A binder for this site had to cover nonpolar side chains spread over helix, strands and loops, next to charged residues and exposed backbone. Burying nonpolar surface is favorable, but burying a polar group without a partner is costly. The target was a bacterial response regulator with CheY-like receiver, AAA-type ATPase and DNA-binding domains, and the sequence used may cover just one domain. All structures and binding outcomes here were computed, and none was measured experimentally.

Target sequence: MDPQTRIVLIDDDQDACDLLKMQLEDTGRMLVRYNTNGAEALNFITQELPDIAILDINMPDTHGVEIASMLAENSATSSIPILYLSGMVTPDEAGNMARGENTPSLISKGSPIEELIAAIDNLTTS

Starting nanobody: QVQLVETGGGLVQPGGSLRLSCTASGFTGTPFAMTWYRQAPGKQRELVAVIYVPTNETNYTDSVRGRFTISRDNTKNMVYLQMNSLKPEDTAVYYCNVFLSRSWGQGTQVTVSS

Folding the sequences together gives this model.
Amino acid sequence: MDPQTRIVLIDDDQDACDLLKMQLEDTGRMLVRYNTNGAEALNFITQELPDIAILDINMPDTHGVEIASMLAENSATSSIPILYLSGMVTPDEAGNMARGENTPSLISKGSPIEELIAAIDNLTTS
Amino acid sequence: QVQLVETGGGLVQPGGSLRLSCTASGFTGTPFAMTWYRQAPGKQRELVAVIYVPTNETNYTDSVRGRFTISRDNTKNMVYLQMNSLKPEDTAVYYCNVFLSRSWGQGTQVTVSS
Repeated sequence: MDPQTRIVLIDDDQDACDLLKMQLEDTGRMLVRYNTNGAEALNFITQELPDIAILDINMPDTHGVEIASMLAENSATSSIPILYLSGMVTPDEAGNMARGENTPSLISKGSPIEELIAAIDNLTTS
Repeated sequence: QVQLVETGGGLVQPGGSLRLSCTASGFTGTPFAMTWYRQAPGKQRELVAVIYVPTNETNYTDSVRGRFTISRDNTKNMVYLQMNSLKPEDTAVYYCNVFLSRSWGQGTQVTVSS
């Protein structure tokens, strides 16, 4: 079996999780596990230790921003790349967001799946 | 690298008000979000408020909703926290952050006591 990129997805929209899991696993080289409960995210990611975490950043109760902050400060997870999804921006707007040391990668939920796949590949290869 | 400077803290009585300010620098482009956190003695740092820059949408932790207001000045990368109807449980060091920066400022102390 070829090596699989292990992906954890945190998003409270189960339909979105199911769709993304199917689309990413259709590549034949990605394995997706997800959790729809933001409160469980740190424990879930710490147990899974994925190659990359994908977070919905604009969840209704601010969990996305809080989760991201906790992951960055926890030594067990601080080296895991994090890719953020947002429905708040178009793909063009996401491309214009701030860049600097220690700033995150952000993808619009409106982007084609191919952009998400490319971003995952870029963040999981050195 | 990202640098954050918090100001405006102080000692106030219950029911009082304070306005915190934060200046952020060390990055280019528009930040996706700006945030306030707080850390009380013996507790973990907690998110207090967030403002999402593309939409100006805001959100708050339940204990401050209706009393605190986050706002920003997009021309100067400044974020503010207006704190009204302060309670002793709001006592903490307050920190701002630009979305997901791992850099932290020194914070600003807010003390609410009679």

Residues are numbered sequentially along each chain, without an antibody numbering scheme. Every mutation was in the binder, and each variant was built from and compared with the parent sequence, meaning the best design up to that point.

## Variant 1: position 99

The first mutation was F to M at position 99, in CDR3, where the ring lay against the target's I57, Y84 and P104. The variant was predicted to bind worse and was dropped. It had no reliable pose. Methionine is nonpolar too, but its flexible chain may have supported this arrangement less well than a rigid ring.

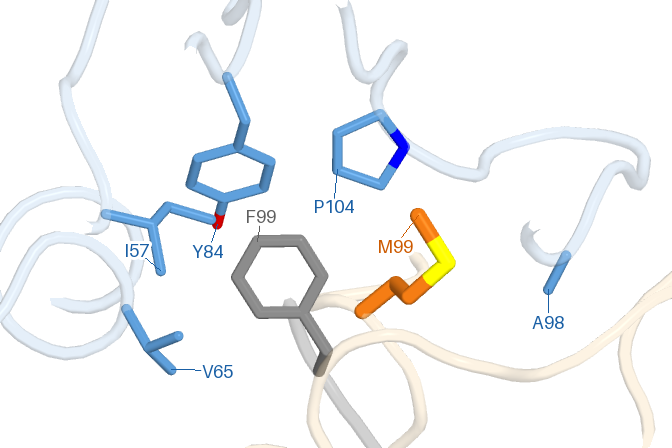
F to M at position 99 near target I57, Y84 and P104, with the old side chain gray, the new one orange and target residues blue. Here and below, any dashes link polar atoms that lie close in one sampled model; only those that persist from model to model count as bonds in the text.

## Variant 2: positions 55 and 99

Here T to A at position 55, a CDR2 residue touching the target's M88, accompanied F to M at position 99. This pair also gave a poorer predicted binder, with no trustworthy placement. Since the methionine alone had been unfavorable, the alanine's own effect remained unknown.

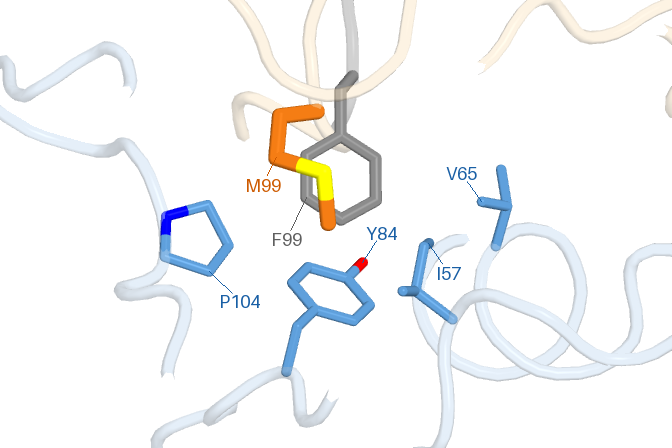
F to M at position 99, with target I57, V65, Y84 and P104.

## Variant 3: position 28

In CDR1, the mutation T to S at position 28 replaced a residue hydrogen bonded to the backbone of the target's R99. Predicted binding was about the same, and the parent sequence stayed. Serine only grazed the target's A98 and R99, while the binder's N59 picked up target H63. The original hydrogen bonds therefore seemed dispensable.

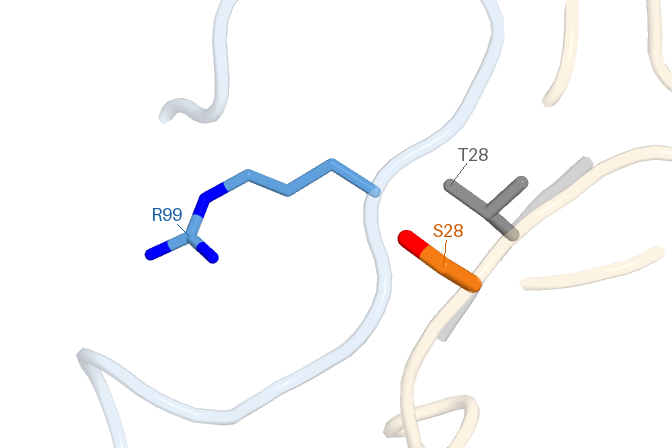
T to S at position 28, beside target R99.

## Variant 4: position 27

Next came F to L at position 27, whose CDR1 ring rested on the target's A98. The leucine variant was predicted to bind more weakly and could not be placed with confidence. The ring may have helped shape CDR1 as well as touching the target.

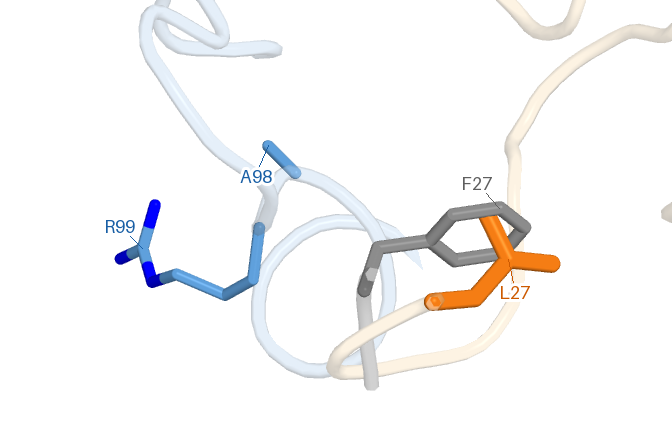
F to L at position 27, with target A98 and R99.

## Variant 5: position 99

The mutation F to N at position 99 put a small amide where the ring met the target's I57, Y84 and P104. The result was a poorer predicted binder without a dependable pose. An amide would probably find few hydrogen-bond partners on that largely nonpolar surface.

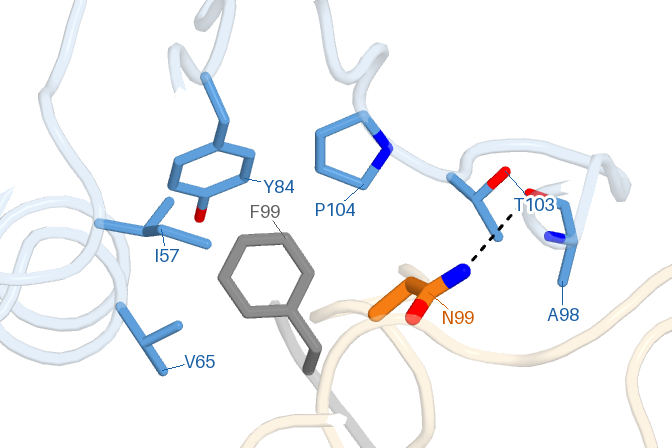
F to N at position 99, with target residues including I57, Y84 and P104.

## Variant 6: position 99

A longer amide took the same ring's place with F to Q at position 99. This too was predicted to bind worse, and its position on the target was uncertain. Extra reach apparently did not make up for the missing ring.

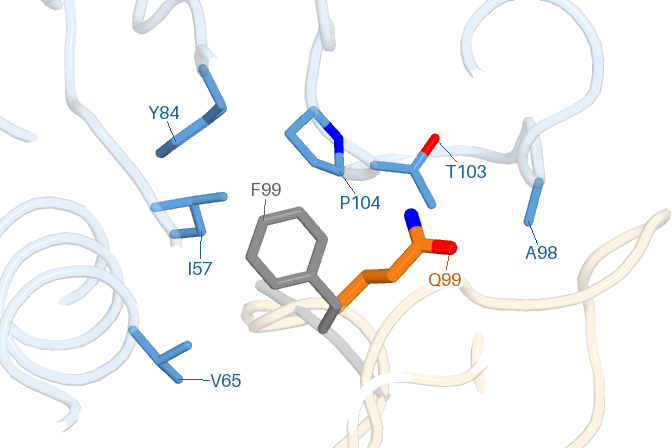
F to Q at position 99, laid onto the parent's pose, near target I57, Y84 and P104.

## Variant 7: position 99

With F to I at position 99, a branched hydrocarbon replaced the ring beside the target's I57, Y84 and P104. The variant was predicted to bind more weakly, again with no settled pose. Polar and nonpolar replacements had both been rejected, suggesting that the ring's shape mattered in the starting sequence.

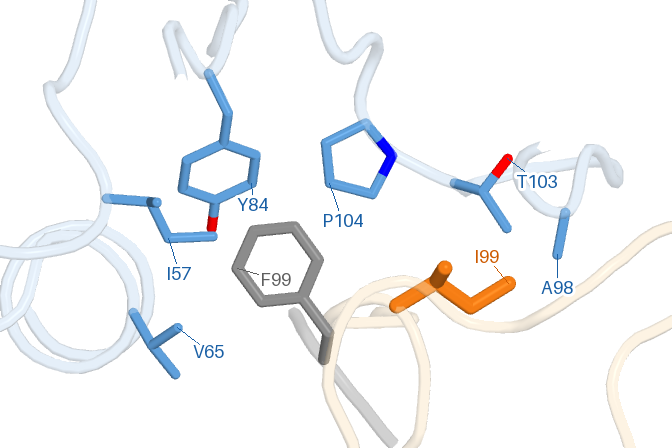
F to I at position 99, with target residues including I57, V65 and Y84.

## Variant 8: positions 52 and 101

This variant combined Y to F at position 52 with S to V at position 101. The CDR2 tyrosine hydrogen bonded to the backbone of target I57 and touched V65 and M88, while the CDR3 serine merely brushed target N102. A poorer predicted binder resulted, with no convincing pose. Losing the tyrosine hydroxyl could have contributed, but the two mutations were not separated.

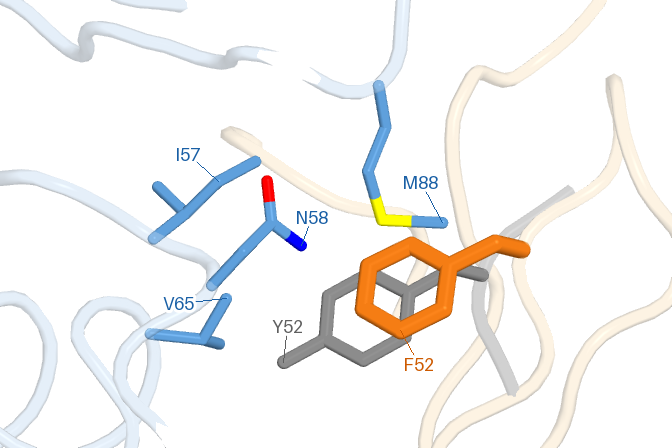
Y to F at position 52, with target I57, N58, V65 and M88.

## Variant 9: position 102

The mutation R to S at position 102 removed a CDR3 arginine that touched the target's N102 and hydrogen bonded to the backbone of its S78. Predicted binding was essentially unchanged, so the parent sequence was retained. Serine hardly reached target N102, and the binder's Y52 lost target V65. The arginine's hydrogen bond evidently added little here, perhaps because water competed for it.

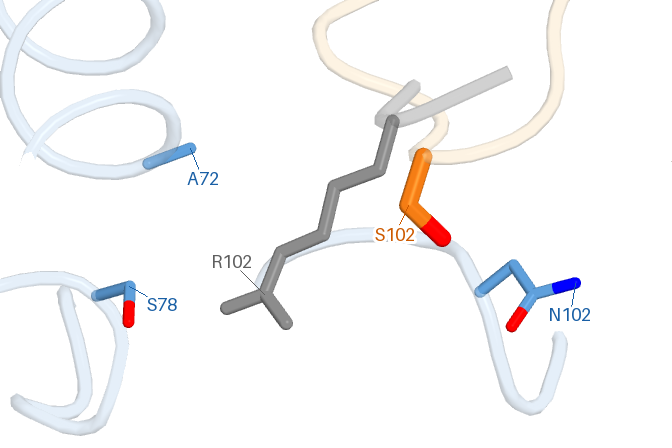
R to S at position 102, with target A72, S78 and N102.

## Variant 10: positions 30, 52, 99 and 100

The mutations were T to I at position 30, Y to M at position 52, F to L at position 99 and L to I at position 100. The threonine shared a backbone hydrogen bond with target A98, the two rings both met target I57, and the leucine touched target A68 and Y84. The combination was predicted to bind worse and lacked a credible pose. Removing both rings was a plausible cause, though no single mutation could be blamed.

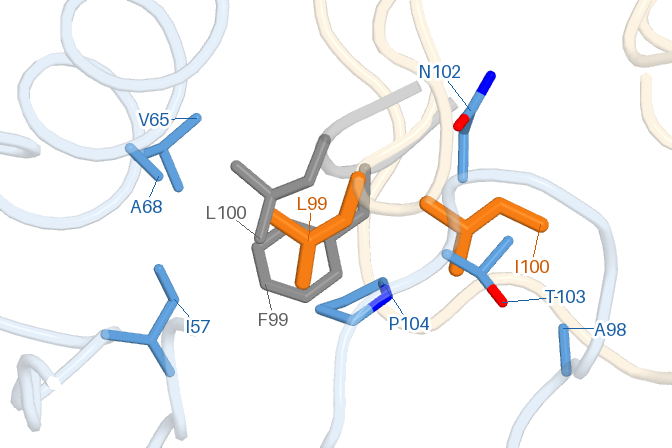
L to I at position 100 and F to L at position 99, laid onto the parent's pose, near target I57, V65, A68 and P104.

## Variant 11: position 32

The mutation F to W at position 32 enlarged a CDR1 ring surrounded by the target's I57, S86, M88, V89, M97 and L106. Tryptophan made a poorer predicted binder that could not be reliably positioned. The larger ring system probably did not fit so enclosed a space.

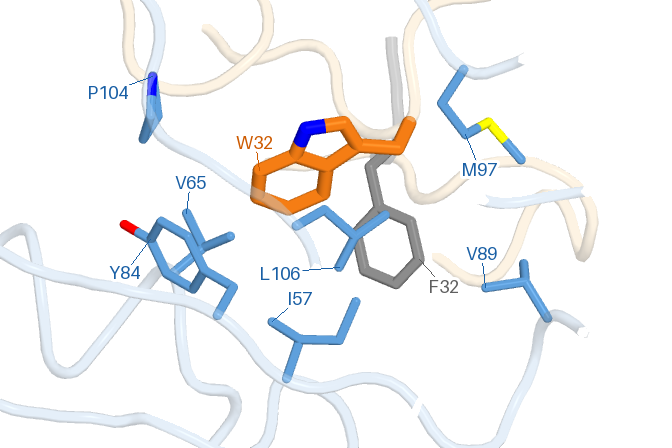
F to W at position 32, with target residues including I57, V89, M97 and L106.

## Variant 12: positions 57 and 99

Here E to V at position 57, a CDR2 residue that only skimmed the target's M88, joined F to M at position 99, whose ring touched target I57, Y84 and P104. The variant was predicted to bind better and became the parent sequence.

The new valine met target P60, and the methionine met target V65 and Y84. The binder's Y52 gained target M59 and P60 and moved its hydrogen bond from the backbone of target I57 to that of D61. Its F32 lost target S86 and M88. Since M99 alone had been unfavorable, the valine made the difference in this pair, probably by replacing a charge beside nonpolar surface.

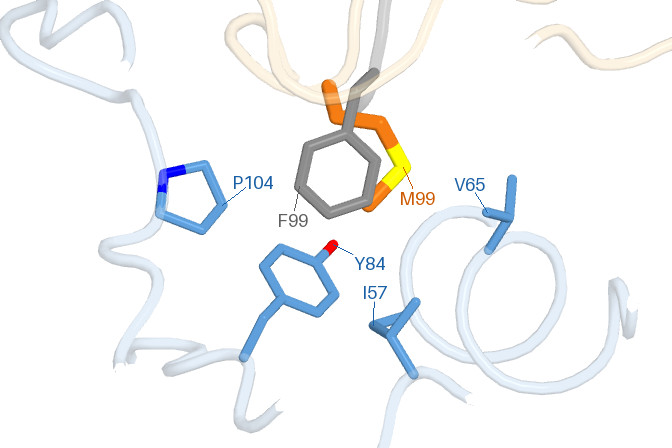
F to M at position 99, with target I57, V65, Y84 and P104.

## Variant 13: position 101

The single mutation S to V at position 101 changed a residue that now had no steady target contact. The variant was predicted to bind far worse, with no dependable pose, and was discarded. The contacts did not explain so large a loss.

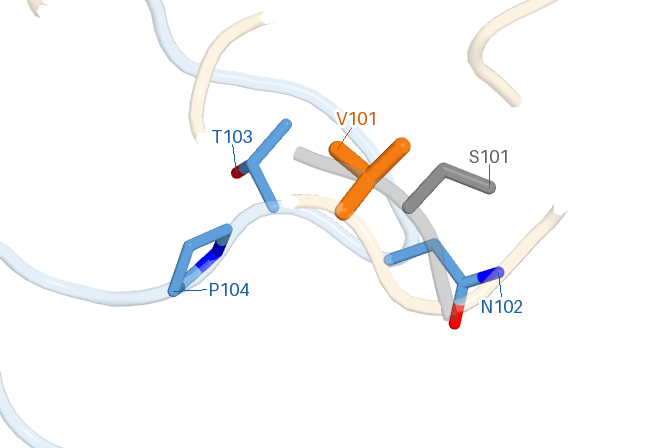
S to V at position 101, with target N102, T103 and P104.

## Variant 14: positions 28, 33, 52 and 101

This variant carried T to S at position 28, A to L at position 33, Y to F at position 52 and S to V at position 101. The threonine grazed target A98 and R99, and neither the CDR1 alanine nor the serine had a steady partner. The tyrosine touched target M59, P60 and V65 and hydrogen bonded to the D61 backbone. Together the mutations gave a far better predicted binder, and all were carried forward.

The binder's F52 now sat among target I57, M59, M88, V89 and L106. Its L33 reached target V65, its V101 met target P104, and its S28 stayed peripheral. Binder V50 and V57 gained target M59, and framework Y37 hydrogen bonded to target S69, although F32 lost target I57 and L47 lost target E66. Better nonpolar packing probably drove the gain, but no mutation could take sole credit. The same V101 had been very unfavorable alone, so context mattered.

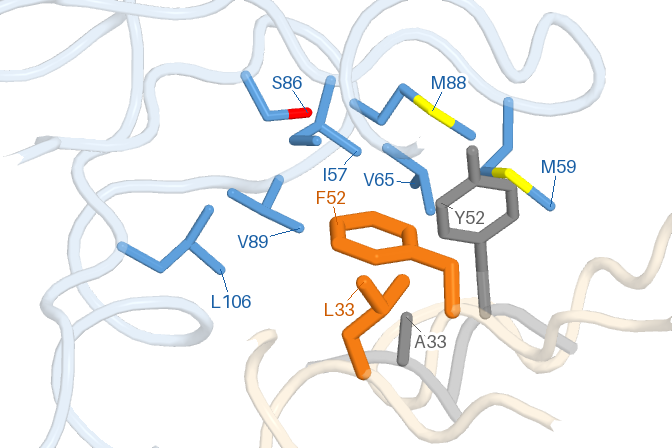
Y to F at position 52 and A to L at position 33, with target residues including I57, M59, V65 and M88.

## Variant 15: positions 32, 33, 59 and 102

The mutations were F to I at position 32, L to F at position 33, N to W at position 59 and R to L at position 102. The old ring touched target Y84, M97, P104 and L106, and the leucine touched target V65. The asparagine hydrogen bonded to the backbone of target P60, and the arginine to that of S78 and I80. This set was predicted to bind much more weakly and was rejected.

The pose shifted. The binder's F33 and W59 both met target H63, I32 kept target M97 and L106, and L102 kept only target A72. Those backbone hydrogen bonds disappeared, and binder V50, F52 and V57 all lost target M59. The added bulk may have pushed CDR2 off that methionine.

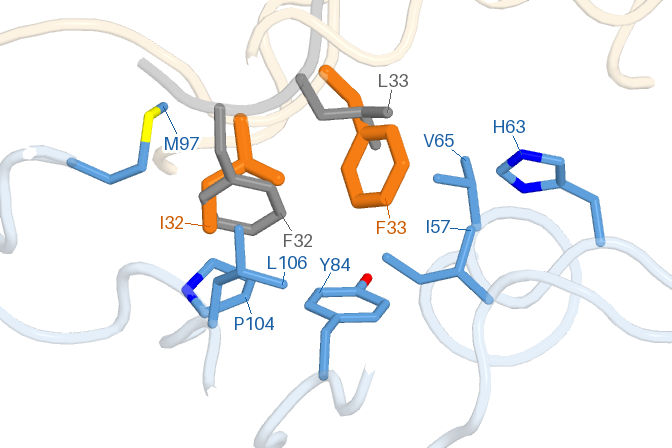
F to I at position 32 and L to F at position 33, with target residues including H63, V65, Y84 and M97.

## Variant 16: position 33

The mutation L to I at position 33 moved the branch point of a side chain resting on the target's V65. This variant was predicted to bind more tightly and became the parent sequence. Isoleucine made only faint contact with V65, so the contacts did not explain the gain. Its shape may have suited the binder's own backbone better.

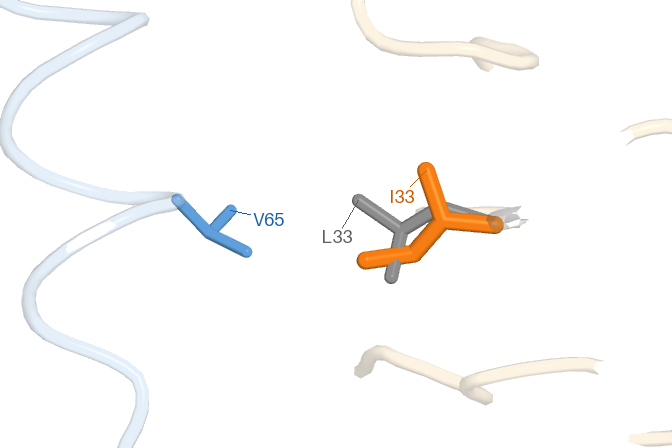
L to I at position 33, beside target V65.

## Variant 17: positions 31 and 50

Here P to A at position 31, which brushed the target's M97 and A98, came with V to I at position 50, which touched the target's M59. The pair made a far poorer predicted binder and was dropped. Yet alanine kept the light contacts, isoleucine added target V65, and binder F27 and Y37 gained packing against target A98 and S69, respectively. These contacts did not account for the loss, which might have reflected a looser CDR1 or crowding at position 50.

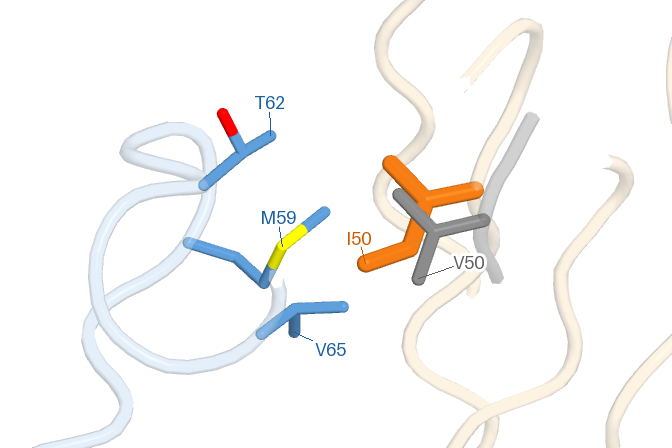
V to I at position 50, with target M59, T62 and V65.

## Variant 18: positions 28 and 32

This variant paired S to N at position 28, on the fringe of target A98 and R99, with F to E at position 32, whose ring touched target Y84, M97 and L106. It was predicted to bind far worse and had no reliable pose. Burying a carboxylate among nonpolar side chains was a likely cause, although the asparagine could have contributed.

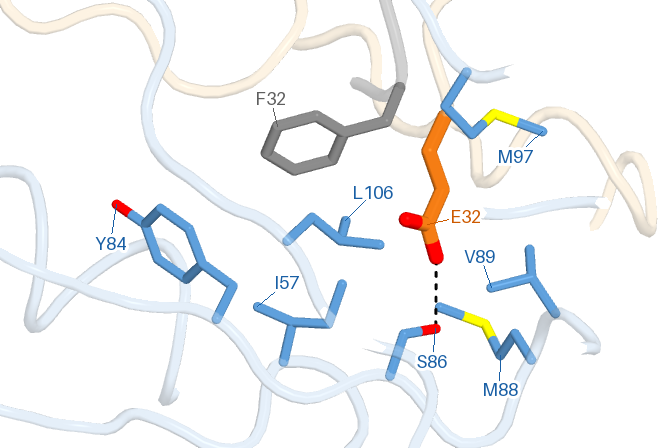
F to E at position 32, with target residues including Y84, M97 and L106.

## Variant 19: position 28

The mutation S to I at position 28 replaced a serine in only glancing contact with the target's A98 and R99. The variant was a much poorer predicted binder, with no clear placement. Threonine and serine had both been tolerated, so this loop position may have needed a small, hydroxyl-bearing side chain.

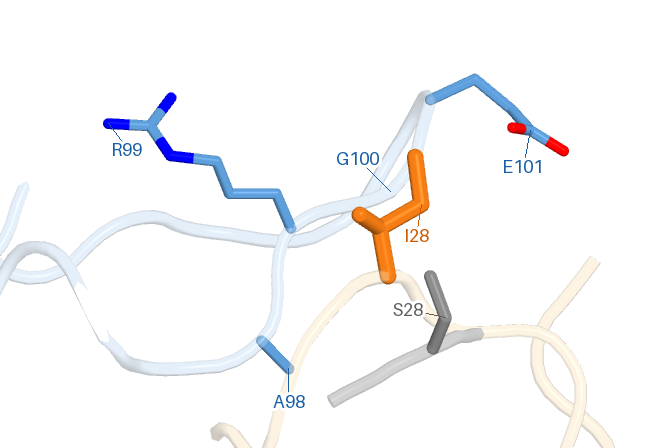
S to I at position 28, laid onto the parent's pose, with target A98, R99, G100 and E101.

## What the target favored

Variant 16 was the best overall, a far better predicted binder than the start, with a confidently modelled interface. It carried the new residues S28, I33, F52, V57, M99 and V101.

Final sequence: QVQLVETGGGLVQPGGSLRLSCTASGFSGTPFIMTWYRQAPGKQRELVAVIFVPTNVTNYTDSVRGRFTISRDNTKNMVYLQMNSLKPEDTAVYYCNVMLVRSWGQGTQVTVSS

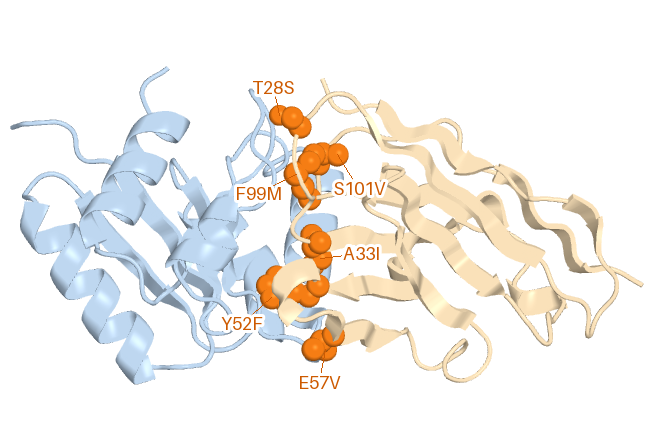
The final complex, with the target pale blue, the binder pale orange and the side chains that differ from the start as orange spheres.

The predictions favored a fitted nonpolar core. The binder's F32 covered target Y84, M97 and L106, and its F52 covered target I57, M59, M88, V89 and L106. Compact V50 and V57 also met target M59, and isoleucine was preferred to leucine at binder position 33. In CDR3, L100 lay on target V65 and Y84, M99 on target A98 and T103, and V101 on target P104. M99 and V101 were favored only alongside other mutations.

Around that core, binder T30, N59 and R102 hydrogen bonded to target backbone and Y37 to target S69, though the arginine had been replaceable in the starting sequence. The predictions favored a small polar residue at binder position 28 and keeping F27 and F32. They argued against isoleucine at 28, tryptophan or probably a charge at 32, and combinations that pulled CDR2 away from target M59.